Changing a nanobody against an Agromyces addiction module component

The target is an addiction module component from Agromyces.

Target sequence: MGMTEDTAAGRVEIERWWPHLSIEAKHRLLAELDADLDAETVAEIESITGGAAPDRLTPAEQRFVITQIEAVD

Starting nanobody: EVQLVESGGGLVQPGRSLTLSCAASGFTVSNSIMGWYRQAPGKQRELVAAILSSVTYTADSVKGRFTISRDNAKNSIYLQMNSLRPEDTALYYCAAYLFPYYFRGGYWGQGTQVTVSS

The two are predicted to dock like this:
């Protein structure tokens, strides 16, 4: 693998696609942070990025997503 | 009924330590995103630390000084605050986001005041 640790394409920054995921995809992802992403979630990411999607989150990305929950007053 | 009750705040001198506790009822903390937020007078509320499963986050402003932890048996989370500074003075809130409704709003405690002053 070249300088990216992924297989086929360079890794897209999670900040590019996470805000645009559906609430349902976000819930599925959060239910199993350290697992392969399901096909529906990968398809959403590919649509958002124009082609590239990861197969699972890195530890840094896992920390990122748990910060994206905001309390509502 | 979901409840979050914070405790452990107080007035302390700079450089000292405090441990904040958040006791939860009405849900299981092990199945939830839990977090500590703080709000200083005149400022926006900010996330200080968060935990889900074995993944933890700590804000850069407090990294190395503050540690979030969870005790599933006591259905509680904690914030260990070391090397406290005057800028850590704030009302500290426990927050919970319950699976599968993480993004439909969260639950909050009433807050516990931490004041760091000479």
């Amino acid at each position: 693998m070249g300088m990216t640790e992924d297989t086929a394409a360079g890794r897209v920054e999670i900040e590019r696609w996470w805000p645009h995921l559906s609430i349902e995809a976000k819930h599925r992802l959060l239910a199993e942070l350290d697992a392969d992403l399901d096909a529906e979630t990968v398809a959403e990411i590919e649509s958002i990025t124009g082609g590239a999607a990861p197969d699972r989150l890195t530890p840094a990305e896992q920390r990122f997503v748990i910060t994206q929950i905001e309390a509502v007053d | 009924e979901v409840q979050l009750v914070e405790s452990g705040g107080g007035l302390v001198q700079p450089g000292r330590s405090l441990t904040l506790s958040c006791a939860a009822s009405g849900f299981t903390v092990s199945n939830s995103i839990m977090g500590w937020y703080r709000q200083a007078p005149g400022k926006q509320r900010e996330l200080v630390a968060a935990i889900l499963s074995s993944v933890t986050y700590t804000a850069d402003s407090v990294k190395g000084r503050f540690t979030i932890s969870r005790d599933n048996a006591k259905n509680s989370i904690y914030l260990q605050m070391n090397s406290l500074r005057p800028e850590d003075t704030a009302l500290y809130y426990c927050a919970a986001y319950l699976f599968p409704y993480y993004f439909r709003g969260g639950y909050w405690g009433q807050g516990t005041q931490v004041t760091v002053s000479s």

All structures and binding changes here come from a model's assessment of each variant's interface, not from measurement.

The first round makes T56->R + F99->Y, in the binder's CDR2 and CDR3 loops, and computed binding stays about level. Either residue at 56 only grazes target R63 and I66, while tyrosine at 99 loosens the contact that phenylalanine makes with target A31. The starting design remains the running best.

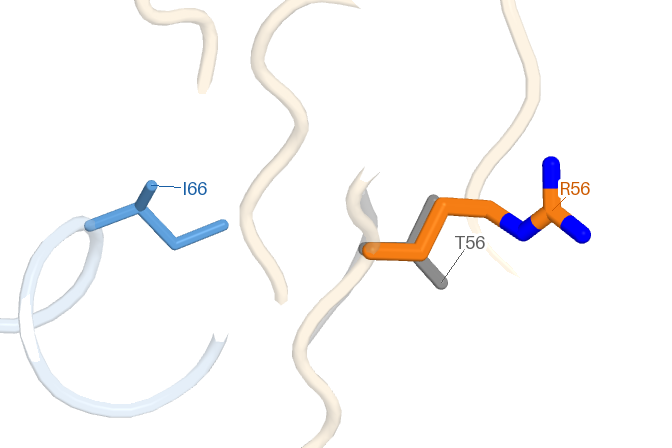
T56->R near target I66, with the old side chain in gray, the new one in orange and target residues in blue. In every panel, a dashed line is a polar contact in that particular model; the text goes by what most predictions agree on, which may be fewer bonds.

Round two tries G105->S in CDR3, which is predicted to bind better and becomes the running best. Glycine brushes target V72 and serine has no steady contact, so the effect is probably indirect, perhaps through a less flexible loop. Binder Y97 gains a hydrogen bond to target H27, and binder F99 takes over from Y102 and F103 against target L30.

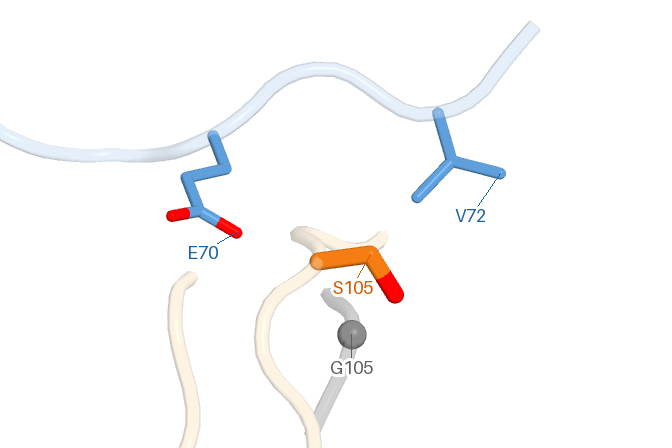
G105->S with target E70 and V72.

Round three combines V55->L + Y97->S + Y101->A, for a large predicted loss. In the running best, CDR2's V55 sits against target L33, Q62, R63 and I66, while CDR3's Y97 meets target H27 and I69 and binder Y101 has no stable partner. The variant cannot be placed reliably on the target, so there are no new contacts to explain the loss. It is dropped.

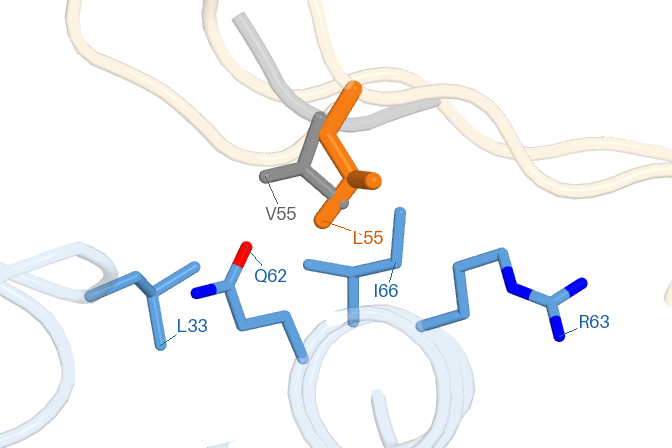
V55->L with target L33, Q62, R63 and I66.

Round four makes I33->T in CDR1, and computed binding goes down. Isoleucine spans target L30, I66 and I69, whereas threonine reaches only I69. A smaller, more polar side chain seems to cover this hydrophobic patch poorly, and isoleucine stays.

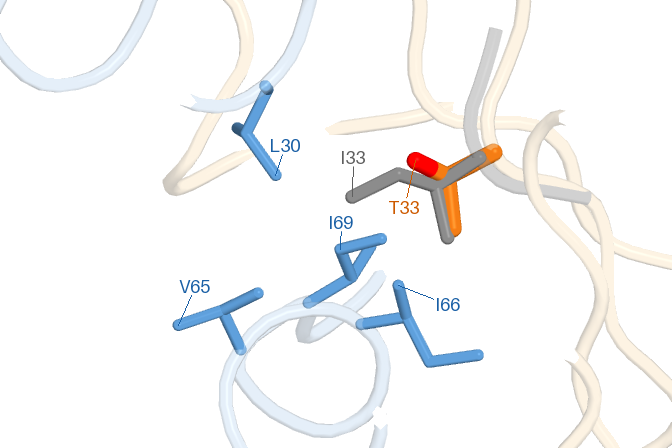
I33->T with target L30, V65, I66 and I69.

With I33->T + R104->E in round five, predicted affinity is again lower than the running best's. Threonine touches target I66 and I69 this time but still misses L30, and neither residue at CDR3 position 104 holds a contact. Given round four, threonine is the likelier cause. The pair is discarded.

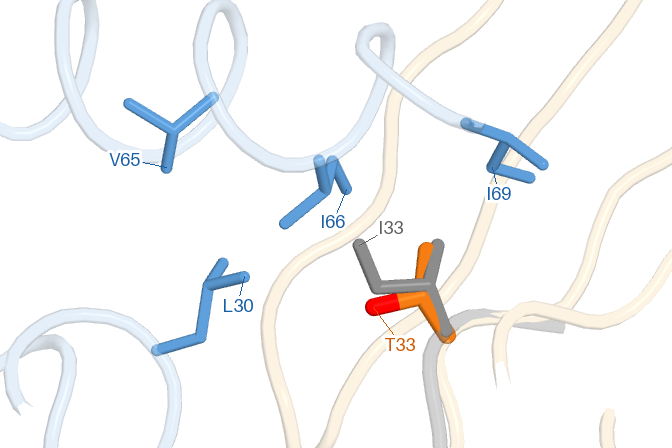
I33->T beside target L30, V65, I66 and I69.

Round six pairs Y97->R + R104->E in CDR3, and the predicted gain makes it the running best. Arginine gives up tyrosine's hydrogen bond to target H27, but stays against I69 and forms a salt bridge with D73. The binder shifts, and its E104, Y101 and Y102 all pick up contacts with target H27. A positive charge plausibly suits the target's acidic tail, though this round cannot separate the two changes.

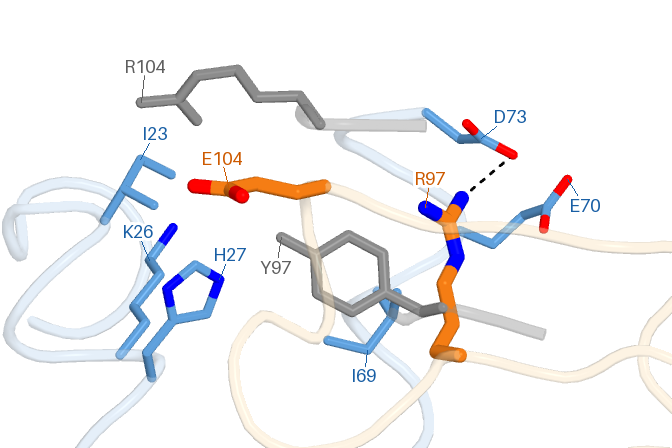
Y97->R + R104->E with target I23, K26, H27, I69, E70 and D73.

Round seven, A50->S + Y102->L + F103->W, is predicted to bind worse and is set aside. Position 50 in CDR2 skims target I66 either way. In CDR3, leucine and tryptophan preserve the packing around target H27, L30 and I69, and tryptophan even reaches W18, but both positions lose their backbone hydrogen bonds to H27. That may outweigh the new one from binder P100.

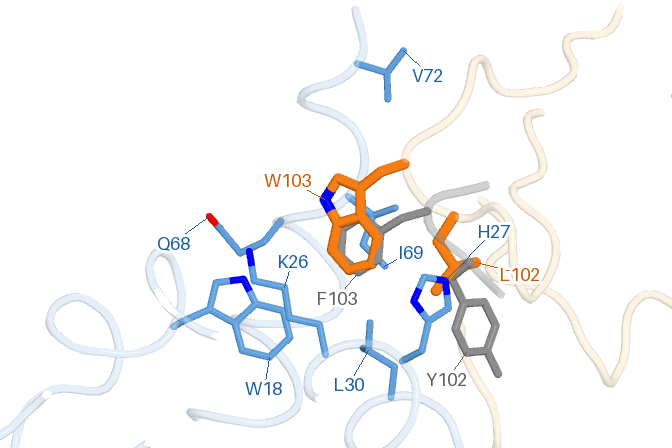
Y102->L + F103->W with target W18, K26, H27, L30, Q68, I69 and V72.

Round eight makes R97->E + P100->T + F103->Y, and computed binding falls steeply. Glutamate still touches target I69 but cannot form the salt bridge with D73, and the acidic tail may repel it. In the shifted pose, binder residue 103 loses its broad contact with target I23, K26, H27, L30 and I69, merely grazing I23, while residue 100 stays peripheral. The running best is unchanged.

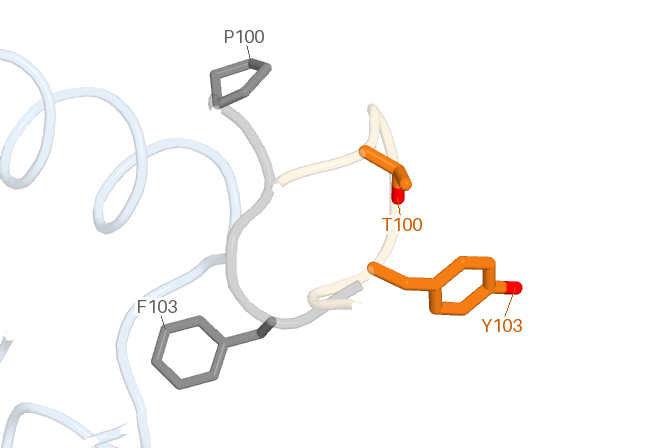
P100->T + F103->Y, with the old binder laid onto the new pose.

In round nine, Y57->R + R97->K + Y102->N is predicted to bind far worse and is dropped. It removes a CDR2 ring lying on target I66 and T67, the arginine paired with target D73, and a CDR3 ring against target H27, L30 and I69. Lost aromatic packing could matter, but the model finds no dependable arrangement for the complex, leaving the cause open.

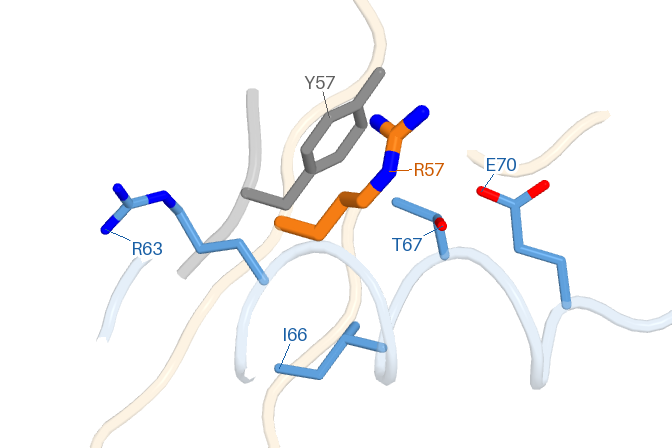
Y57->R with target R63, I66, T67 and E70.

Round ten tests F103->Y alone, and predicted affinity is higher, so it joins the running best. Tyrosine keeps the packing on target I23, K26, H27 and I69 and the backbone hydrogen bond to H27, while letting go of L30. Framework W108 of the binder gains a hydrogen bond to the backbone of target V72. These contacts explain the gain only loosely, but the result suggests that round eight's loss depends on the accompanying changes.

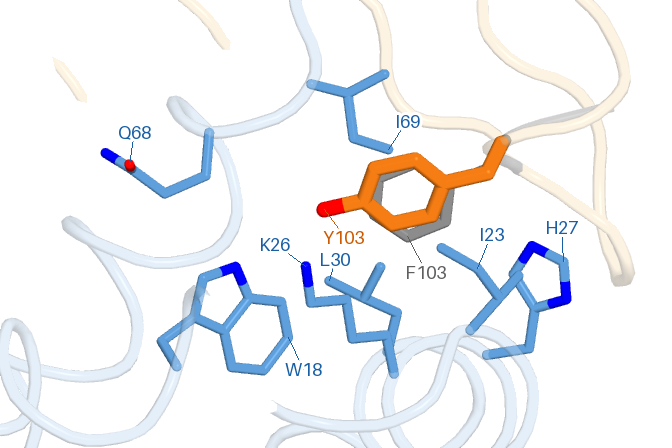
F103->Y with target W18, I23, K26, H27, L30, Q68 and I69.

Round eleven makes R97->Y, giving a predicted loss. In the running best, arginine lies on target I69 and now donates a hydrogen bond to the backbone of E70. Tyrosine keeps I69 but bonds to target H27 instead, and as the pose shifts, binder Y101 and Y102 lose their hold on that histidine. This isolated change supports keeping arginine, apparently as a link to the target's tail.

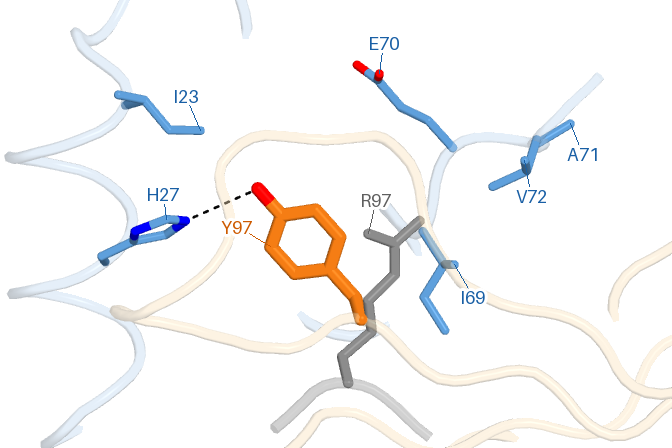
R97->Y with target I23, H27, I69, E70, A71 and V72.

Round twelve tries Y57->L in CDR2, and computed binding goes down. Leucine retains target I66 and T67 and adds R63, but nearby packing rearranges: binder I33, L47 and A50 lose target L30, T67 and I66, respectively, although other contacts form. The flat ring may support its neighbors better, and tyrosine is retained.

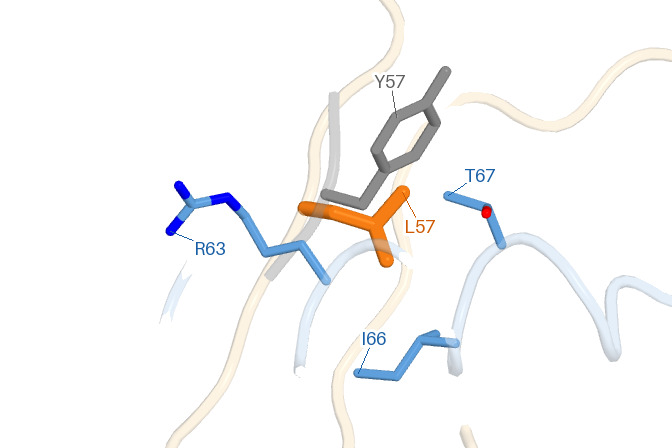
Y57->L with target R63, I66 and T67.

Round thirteen introduces F99->V + G106->T in CDR3, and predicted affinity is lower. Valine rests on target L30, where phenylalanine only skims A31. Threonine, replacing a glycine with no lasting contact, hydrogen bonds to the backbone of target I69 and A71. However, the pose moves and binder Y103 loses target K26, H27 and I69, which may offset those additions. The variant is set aside.

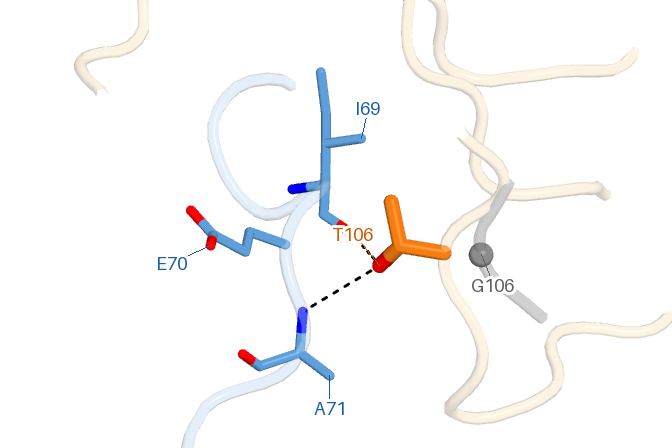
G106->T with target I69, E70 and A71, the old binder laid onto the new pose.

Round fourteen makes F99->V + P100->T + G106->S, and computed binding goes up, giving a new running best. Valine now nestles against target K26, H27 and L30, serine bonds to the backbone of target I69, and threonine lightly touches target I23 and H27. The pose shifts, bringing the binder's framework Y37 onto target I69 and E70 and taking binder Y102 off H27. Valine also appears in round thirteen, so the difference presumably lies in the smaller residue at 106, the removal of proline's backbone constraint, or both.

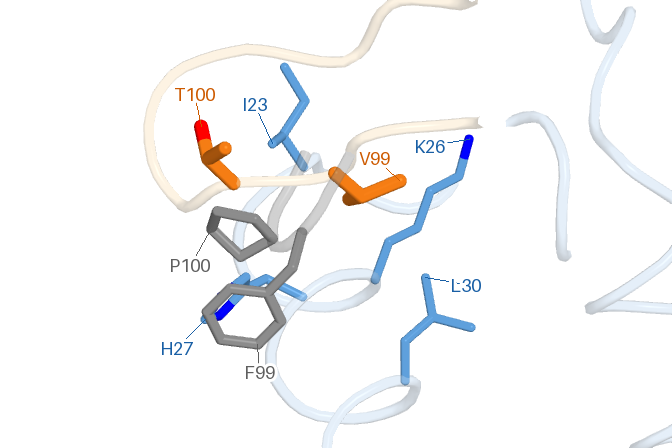
F99->V + P100->T with target I23, K26, H27 and L30, the old binder laid onto the new pose.

Round fifteen, I33->V + A50->L + E104->I, brings a large predicted loss and is discarded. It shortens the side chain covering target L30, I66 and I69, enlarges one already against I66, and removes the salt bridge that binder E104 now makes with target K26. Any of these could hurt, and without a trustworthy pose they cannot be told apart.

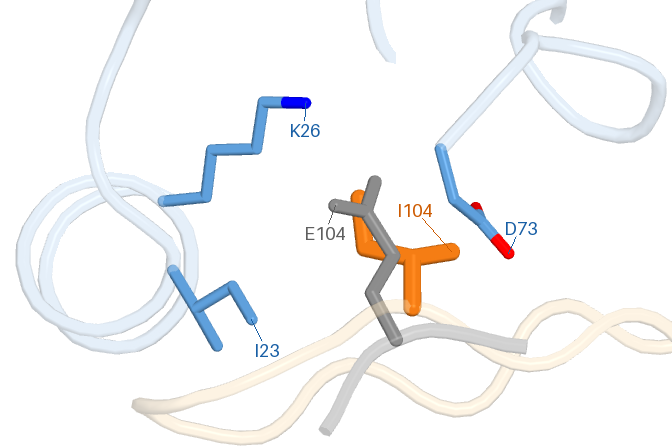
E104->I with target I23, K26 and D73, the variant laid onto the earlier design's pose.

Round sixteen tries R97->Y + Y101->H, which is predicted to bind worse and is not kept. Tyrosine at 97 touches target I69 and V72 but lacks arginine's salt bridge to D73 and its hydrogen bond to the A71 backbone. Binder Y101 lies along target E24, H27 and R28, whereas the smaller histidine makes only glancing contact. The result agrees with round eleven, though either change may contribute.

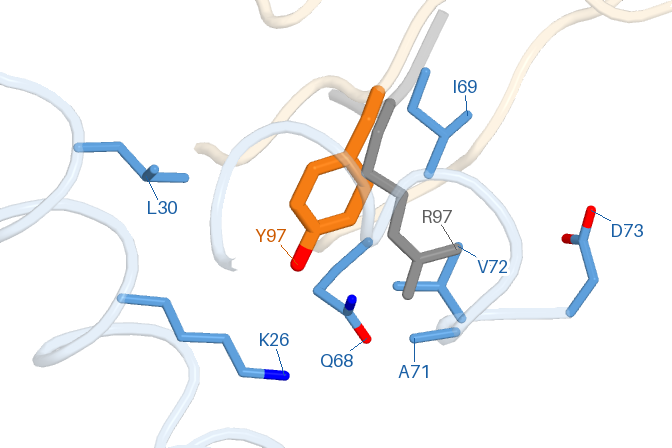
R97->Y with target K26, L30, Q68, I69, A71, V72 and D73.

The best design overall comes from round fourteen and is predicted to bind far better than the start. It carries Y97->R + F99->V + P100->T + F103->Y + R104->E + G105->S + G106->S, all in CDR3, and its interface is modelled with confidence.

Final nanobody: EVQLVESGGGLVQPGRSLTLSCAASGFTVSNSIMGWYRQAPGKQRELVAAILSSVTYTADSVKGRFTISRDNAKNSIYLQMNSLRPEDTALYYCAARLVTYYYESSYWGQGTQVTVSS

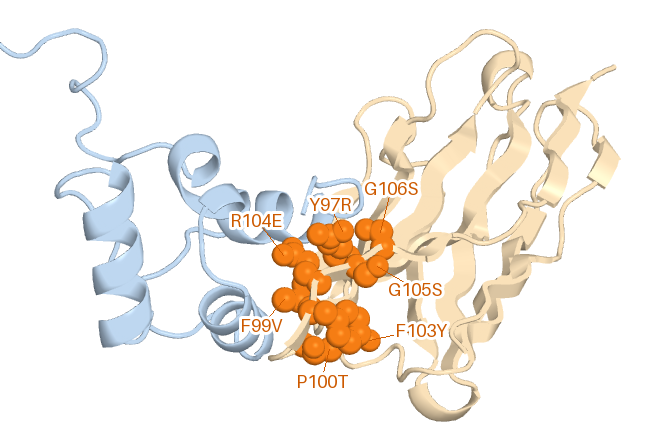
The whole final complex, with the target in pale blue, the binder in pale orange and side chains that differ from the start as orange spheres.

The predictions favor a binder that covers target L30, L33, I66, T67 and I69 with hydrophobic side chains. That means isoleucine at binder position 33 and tyrosine at 57, supported by L47, A50, L52 and V55. At the target's acidic tail, they favor arginine at binder position 97, reaching D73 and the nearby backbone. The best model adds a backbone hydrogen bond from a small serine at 106, and gathers framework Y37, R45 and W108 around target E70.

Along the target helix from I23 to L30, the favored combination is a compact V99, an aromatic Y101 and an acidic E104 on the binder, the last paired with target K26, although none is tested alone. Binder S105 and Y103 each bring a predicted gain, yet neither is a main contact in the final model, so they may help shape the loop. The predictions disfavor threonine at 33, leucine at 57 and tyrosine at 97, along with combinations that put an acid at 97 or that add bulk at 50 while removing the charge at 104.